# Refining a nanobody against an Acetobacter flavin reductase family protein

The starting design is a nanobody that rests its CDR2 and CDR3 loops against a flavin reductase family protein from Acetobacter tropicalis. All structures and binding outcomes here are computer predictions, not measurements.

Target sequence: MTTLTSDAFRHAMSHFATGVAVVTARGEDGEQGATISALSSVSLDPLMLLICLNRKSSTCRAIEQSGRFGVSILRQSQGAVALHFAGPAKDKQFDDYCVRQEDGLFFVCDALVQIGVEVV

Starting nanobody: QVQLVESGGGLVQAGGSLKVSCAASGRTSEVPLYAWFRQAPGKEREFVSGITREDLPYYADSVKGRFTISRDNTKNTVSLQMDSLKPEDTAVYYCAAGLDPEIQFDDEENYDYWGQGTQVTVSS

Predicted complex (target, then binder):
């Protein structure tokens, strides 16, 4: 596993200028995901980012349970994906939209940037 | 505390154009998401279009390519330019503002503030 450098992190976060990302996490109730409009870099040493989720959100709960999440910064062409993960939880599908890693993290396919994150 | 007032509704013939506007007042500088919803008689209110603080627009499939949402942060207005109007676009159009950064475009509970609506009628 390649350690993320501060320059690579700064470059990745600069792509959030598109304004949309999808947060994904696996919890006790399975895979969860939500579209977000706020993503901030808060530290380069250690590397830290900030997301804010609704406390009632199933995605927030999955992150609390697992301690980890994926962030996928979307391309401007992926508006339909953003709408999909901004819709009702019961309608969300992951198999057609995500690529899964062996460590349990998963991300939106073909996203501009994919970042694995551990909660601190 | 955000107050929203819609204007610009009216009667227009099919194929025509209309612009509805939403004036936002109060604590508007930190609003991450504005949206337009609409409700036709006898139907559920449905998402039409939304726009993020970074001016990234989103459209329901039924209006994509015909409607354009824009936001002017200096005037605190959100506008919806509606072109190639069809009779099925007839509805009361509501402006909504959401403070929650977790976006739920078509979930009315994601929006904290709502205007009273403006009627758009498209005659055939």

Numbering runs sequentially along each chain, with no antibody scheme, and residues belong to the nanobody unless labelled as the target's.

In CDR3, the backbones of Pro101, Ile103 and Phe105 hydrogen-bond to the backbones of target Ser37, Thr35 and Ala86, respectively. Asp100 and Glu102 add hydrogen bonds around target Asn54. In CDR2, Glu54 and Leu56 lie against the target loop at Gly19, while Tyr58 reaches target Val20, Gly79 and Ala82.

Each step edits the best design so far, called the reference, and is compared with it.

## 1. Glu54Phe, Leu56Asn and Ile103Tyr

With these replacements the nanobody is far less likely to bind, by the model, and the reference stays. Ile103 normally fits against target Thr35, Ile36, Ser37 and Ala86, where tyrosine may be too bulky. Asparagine also puts a polar group where Leu56 meets target Val20. The variant has no reliable pose, so neither explanation can be checked.

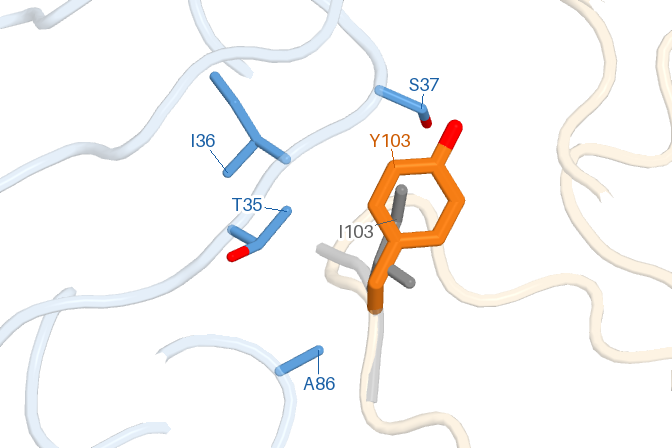
Ile103Tyr, with the old side chain in gray, the new one in orange, and target Thr35, Ile36, Ser37 and Ala86 in blue. Each close-up shows one of several predicted models, with close polar atoms joined by dashes; the text goes by what most predictions agree on, which may be fewer bonds.

## 2. Glu54Asp and Phe105Lys

The calculation strongly disfavors this pair and leaves its placement uncertain. Phe105 covers Leu83 and Ala86 on a target helix, a nonpolar surface that probably suits a charged lysine poorly. Shortening Glu54 beside target Gly19 could also contribute.

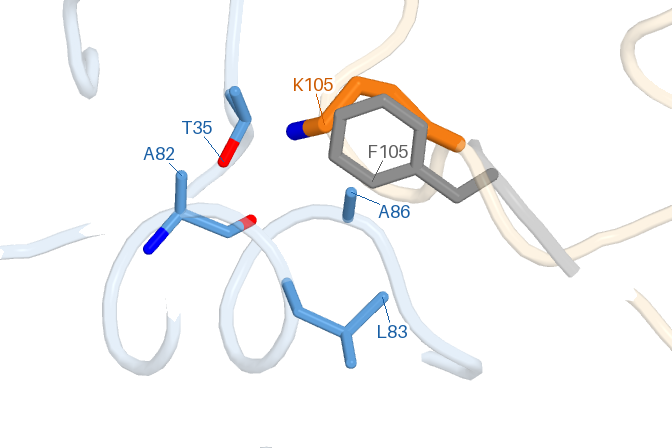
Phe105Lys overlaid on the reference pose, near target Thr35, Ala82, Leu83 and Ala86.

## 3. Asp106Tyr

This replacement leaves the design about as likely to bind, by the model, and is not kept. Asp106 only grazes target Ala86, Gly87 and Pro88, whereas tyrosine settles against the latter two. Extra contact evidently does not guarantee a predicted gain.

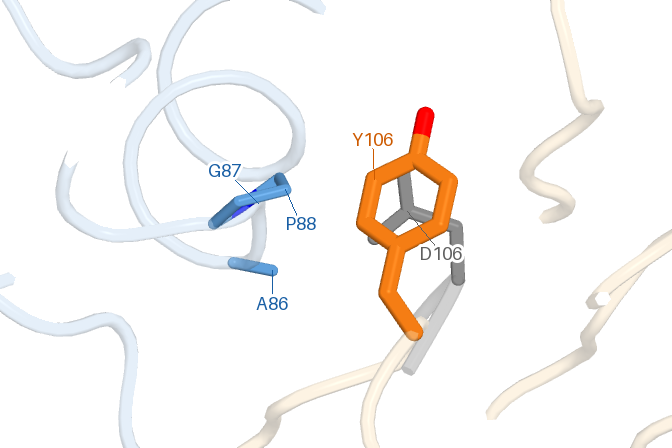
Asp106Tyr beside target Ala86, Gly87 and Pro88.

## 4. Asp100Phe, Ile103His and Phe105Leu

This set is disfavored by the calculation. Phenylalanine cannot reproduce aspartate's hydrogen bond to target Asn54, histidine brings polarity to the site Ile103 fills, and leucine offers the target helix less surface. Without a dependable pose, any of these could be responsible.

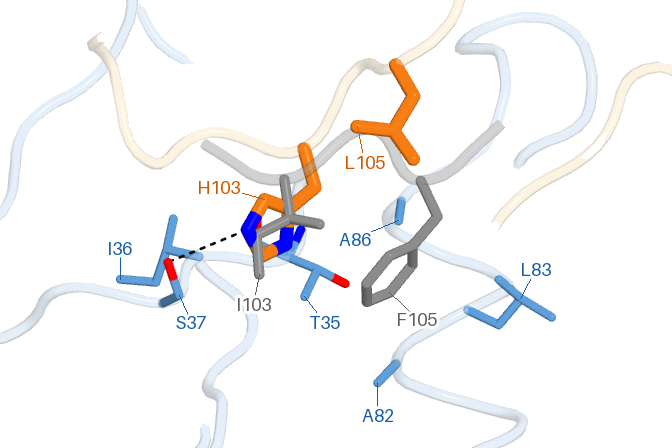
Ile103His and Phe105Leu among target Thr35, Ile36, Ser37, Ala82, Leu83 and Ala86.

## 5. Glu54Tyr, Pro101Leu and Ile103Leu

The calculation neither favors nor disfavors this trio, so the reference stands. Tyr54 still meets target Gly19, and both leucines preserve the backbone hydrogen bonds. Leu101 gains contact with target Ala38, while Leu103 loses it with target Ile36 and Ala86. The gains and losses may cancel, or each may be minor.

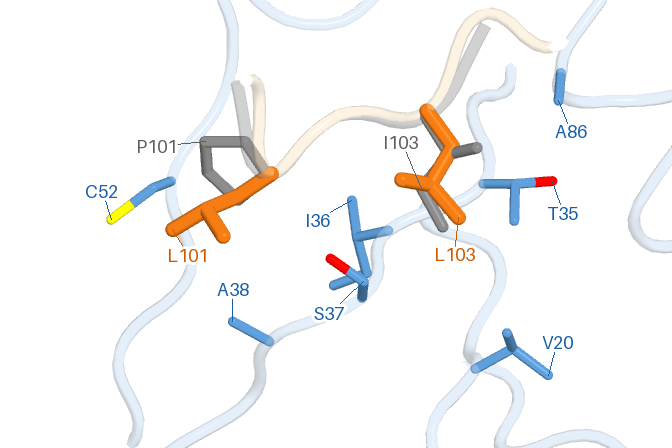
Pro101Leu and Ile103Leu along target Thr35 to Ala38, with target Cys52 and Ala86.

## 6. Glu102His

This single replacement makes binding far less likely, by the model. Glu102 lies against target Ala34 and Leu53 and hydrogen-bonds to target Ser57 and the backbone of target Asn54. The variant cannot be placed reliably, but histidine probably lacks the reach and acceptor geometry of glutamate's carboxylate.

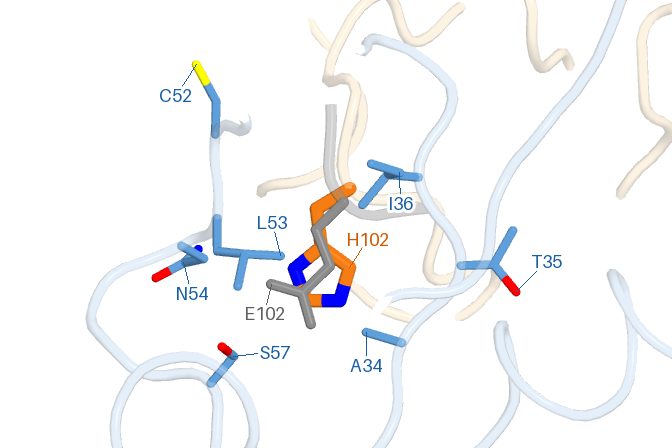
Glu102His with target Ala34, Leu53, Asn54 and Ser57 among its neighbors.

## 7. Leu56Pro

Proline here is strongly disfavored by the calculation. Leu56 rests on target Gly19 and Val20, and no trustworthy pose emerges once it is replaced. Proline has less reach and restricts the backbone, so it may both remove packing and distort CDR2.

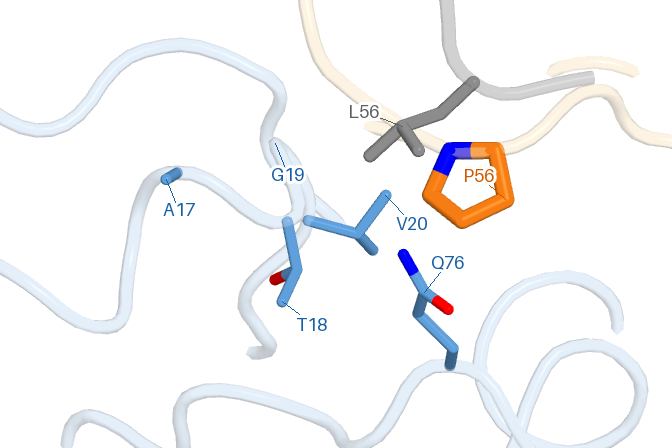
Leu56Pro superimposed on the reference pose, near target Thr18, Gly19, Val20 and Gln76.

## 8. Pro101Ile, Ile103Ala and Asp106Glu

Together these leave the nanobody much less likely to bind, by the model. Alanine would give up most of Ile103's packing between the target's strand and helix, making it a reasonable suspect. The new contacts are uncertain, however, and the other replacements may share the cost.

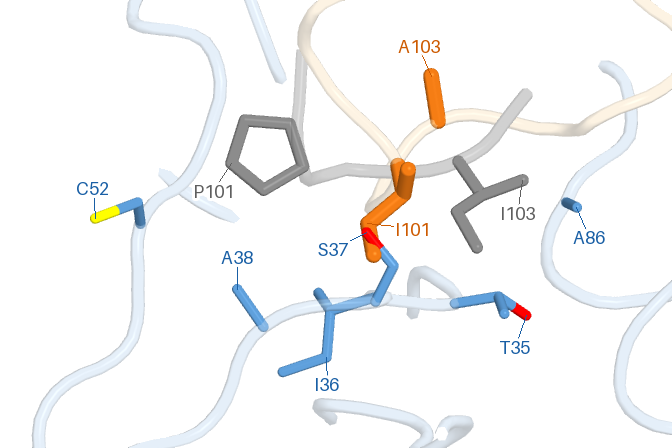
Pro101Ile and Ile103Ala laid onto the reference pose, by target Thr35 to Ala38, Cys52 and Ala86.

## 9. Asp100Asn, Ile103Val and Asp106Gly

The calculation disfavors this combination and settles on no clear pose. Asparagine removes the charge beside target Asn54, valine shortens the side chain facing target Ile36, and glycine may loosen CDR3. Several modest chemical changes could be adding up.

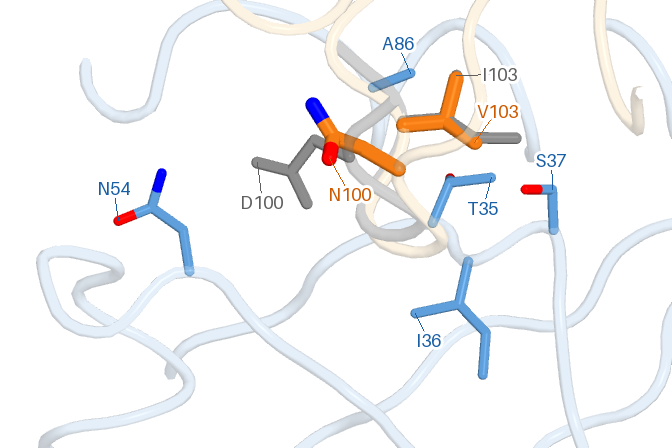
Asp100Asn and Ile103Val with target Thr35, Ile36, Ser37, Asn54 and Ala86.

## 10. Leu56Phe, Phe105Tyr and Asp106Val

This variant is less likely to bind, by the model, so the starting design remains the reference. A ring at position 56 may crowd target Gly19 and Val20, and a hydroxyl at 105 may sit poorly by target Leu83. The pose is too uncertain to test either idea or to assess Val106.

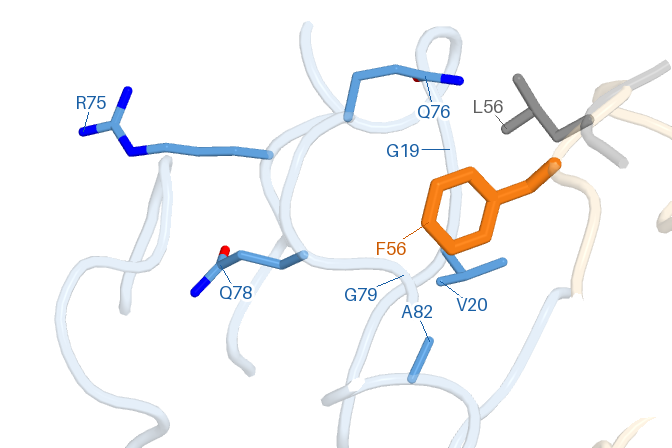
Leu56Phe near target Gly19, Val20, Gln76, Gly79 and Ala82.

## 11. Pro101Thr

Threonine is favored by the calculation, and this design becomes the reference. Thr101 keeps the hydrogen bonds to target Ser37, gains packing against target Ala38, and hydrogen-bonds to the backbone of target Cys52, a residue proline merely leans on. That added polar contact plausibly explains the gain, even though Ile103 loses its packing against target Thr35.

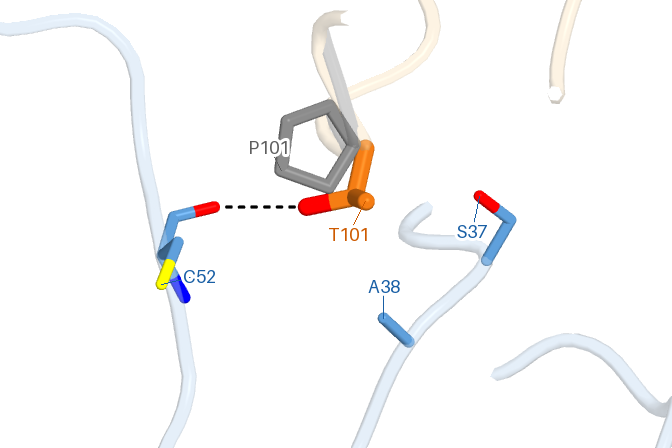
Pro101Thr beside target Ser37, Ala38 and Cys52.

## 12. Pro32Ile and Asp106Met

The pair makes binding more likely, by the model, and both replacements carry forward. Position 32 in CDR1 only brushes target Ser37 before and after. Asp106 now lies against target Pro88 in the reference, and methionine keeps that contact with a flexible, nonpolar chain that may suit the ring better. Elsewhere, Arg53 and Glu54 gain hydrogen bonds to target Ser37, while Thr101 retains only its backbone pairing with that residue, so the benefit could be indirect.

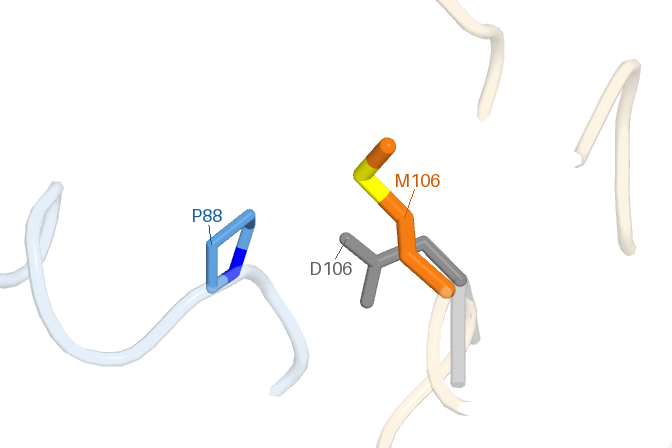
Asp106Met next to target Pro88.

## 13. Tyr58Trp, Thr101Asn and Glu102Gln

The calculation strongly disfavors these replacements and offers no credible pose. Tyr58 now sits against target Leu83 and Gly87, where tryptophan would need more room. The new amides may also upset the hydrogen bonds that Thr101 and Glu102 make with target Cys52, Asn54 and Ser57, but the effects cannot be separated.

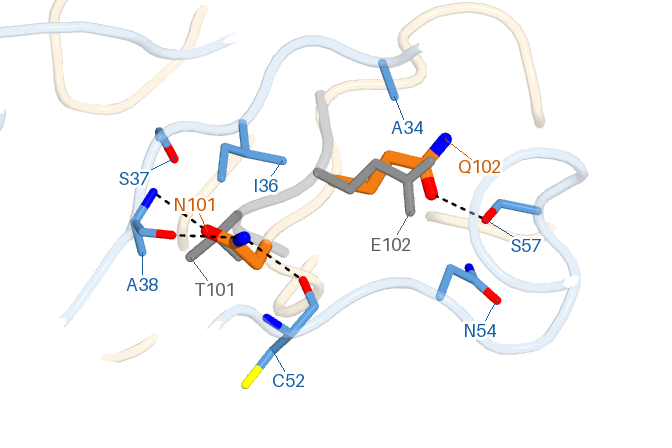
Thr101Asn and Glu102Gln among target Ala34, Ser37, Ala38, Cys52, Asn54 and Ser57.

## 14. Thr52Leu, Pro57Ala and Gln104His

This trio is favored by the calculation and joins the reference. Its own contacts are faint: Leu52 newly skims target Val20 and Ser37, Ala57 stays near target Leu83, and His104 grazes target Ala34 and Lys92 in addition to Ser57 and Ala86.

The neighbors shift more. Arg53 trades its hydrogen bonds with target Ser37 for bonding to the backbone of target Thr18, Leu56 gains packing against target Gly79, Ile103 gains it against target Ile36, and Glu54 leaves target Gly19. The loops may be seating differently, though no single replacement can take the credit.

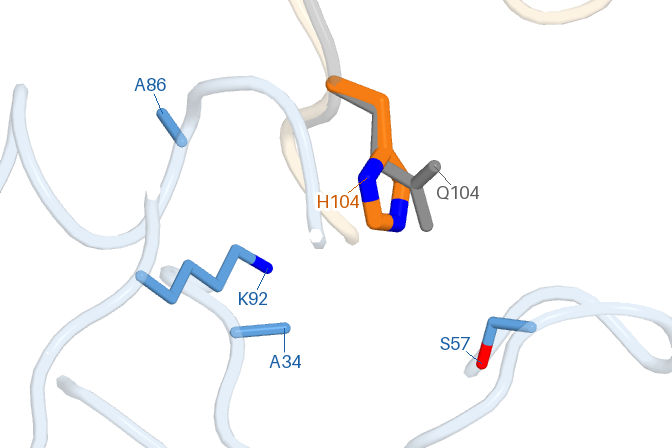
Gln104His near target Ala34, Ser57, Ala86 and Lys92.

## 15. Ile32Pro

Restoring proline leaves binding about equally likely, by the model, so Ile32 stays. Either residue makes only glancing contact with target Ser37, while Ile103 shifts its packing from target Ile36 to Ser37. This suggests that Asp106Met matters more in step 12, although the surrounding design has since changed.

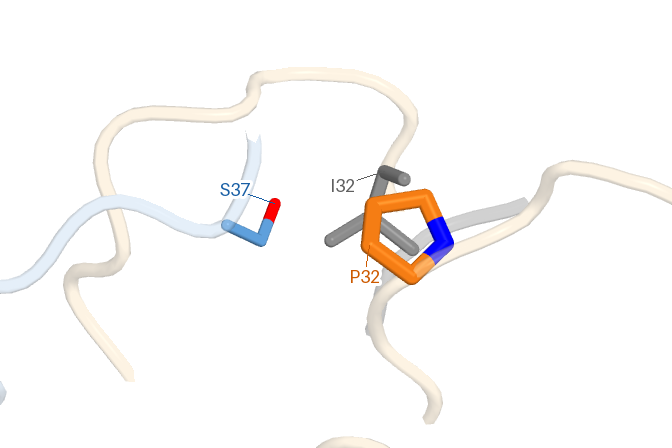
Ile32Pro beside target Ser37.

## 16. Leu56Ser and Ile103Asn

With this pair the design is far less likely to bind, by the model, and its pose is unresolved. In the reference, Leu56 rests on target Gly79, and Ile103 on target Thr35, Ile36 and Ala86. Polar side chains would probably pack less well here and cost more to remove from water.

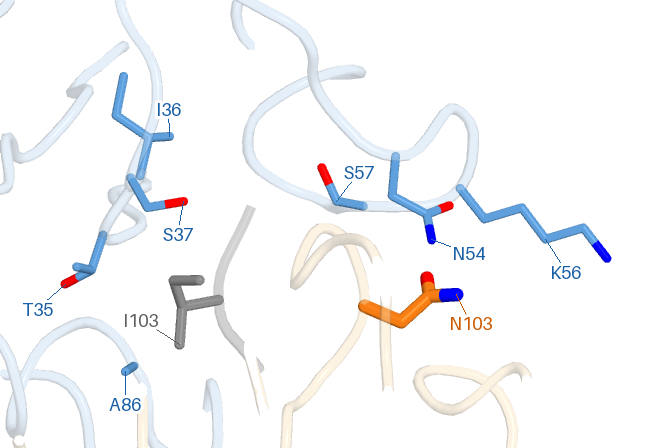
Ile103Asn overlaid on the reference pose, near target Thr35, Ile36, Ser37 and Ala86.

## 17. Tyr58Phe

Removing this hydroxyl is disfavored by the calculation, so Tyr58 stays. Phenylalanine meets the same target residues, Leu83 and Gly87, so the local contacts do not explain the result. Ile103 loses its packing against target Ile36, which hints at an indirect effect.

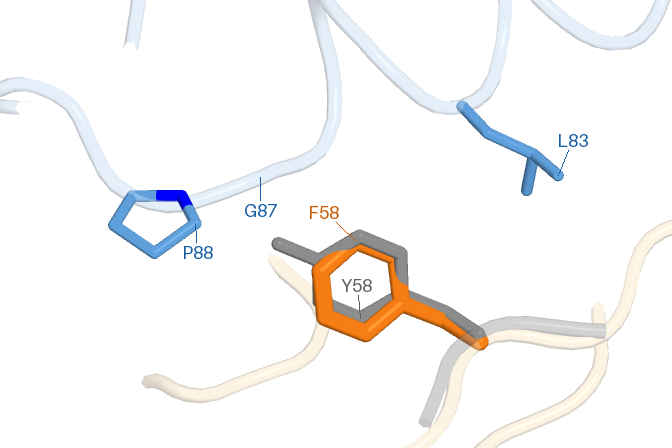
Tyr58Phe with target Leu83, Gly87 and Pro88.

## The final design and what the target wants

The best design comes from step 14 and is far more likely to bind than the start, by the model. It carries Pro32Ile, Thr52Leu, Pro57Ala, Pro101Thr, Gln104His and Asp106Met, and its interface is predicted with confidence.

Final nanobody: QVQLVESGGGLVQAGGSLKVSCAASGRTSEVILYAWFRQAPGKEREFVSGILREDLAYYADSVKGRFTISRDNTKNTVSLQMDSLKPEDTAVYYCAAGLDTEIHFMDEENYDYWGQGTQVTVSS

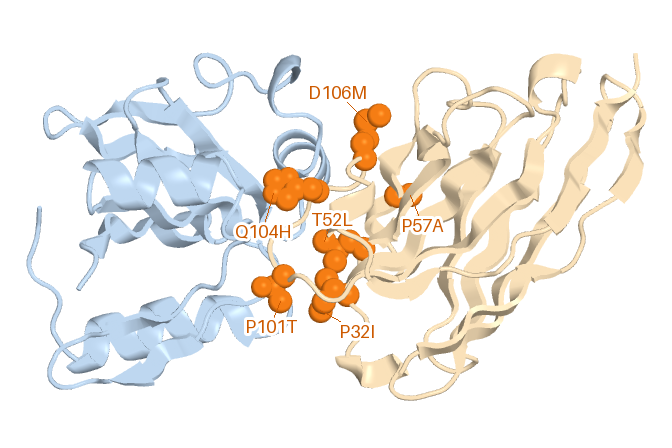
The final complex, with the target in pale blue, the nanobody in pale orange, and side chains that differ from the start as orange spheres.

The predictions favor a CDR3 whose backbone pairs with target Thr35, Ser37 and Ala86. The clearest side-chain preferences are threonine at 101, bonding to the backbone of target Cys52, and glutamate at 102, bonding to target Asn54 and Ser57. Combined replacements suggest, less firmly, keeping aspartate at 100, a branched nonpolar residue of isoleucine's size at 103, and phenylalanine at 105. Methionine appears to suit position 106 beside target Pro88, where tyrosine brings no gain.

In CDR2, the predictions favor leucine at 56 and tyrosine at 58 against the target's helical region, with Arg53 reaching the backbone of target Thr18 in the best design. They argue against proline at 56, phenylalanine at 58 and histidine at 102. Polar, much smaller or aromatic residues at 103 and a charge at 105 also look best avoided, although these appear only alongside other replacements.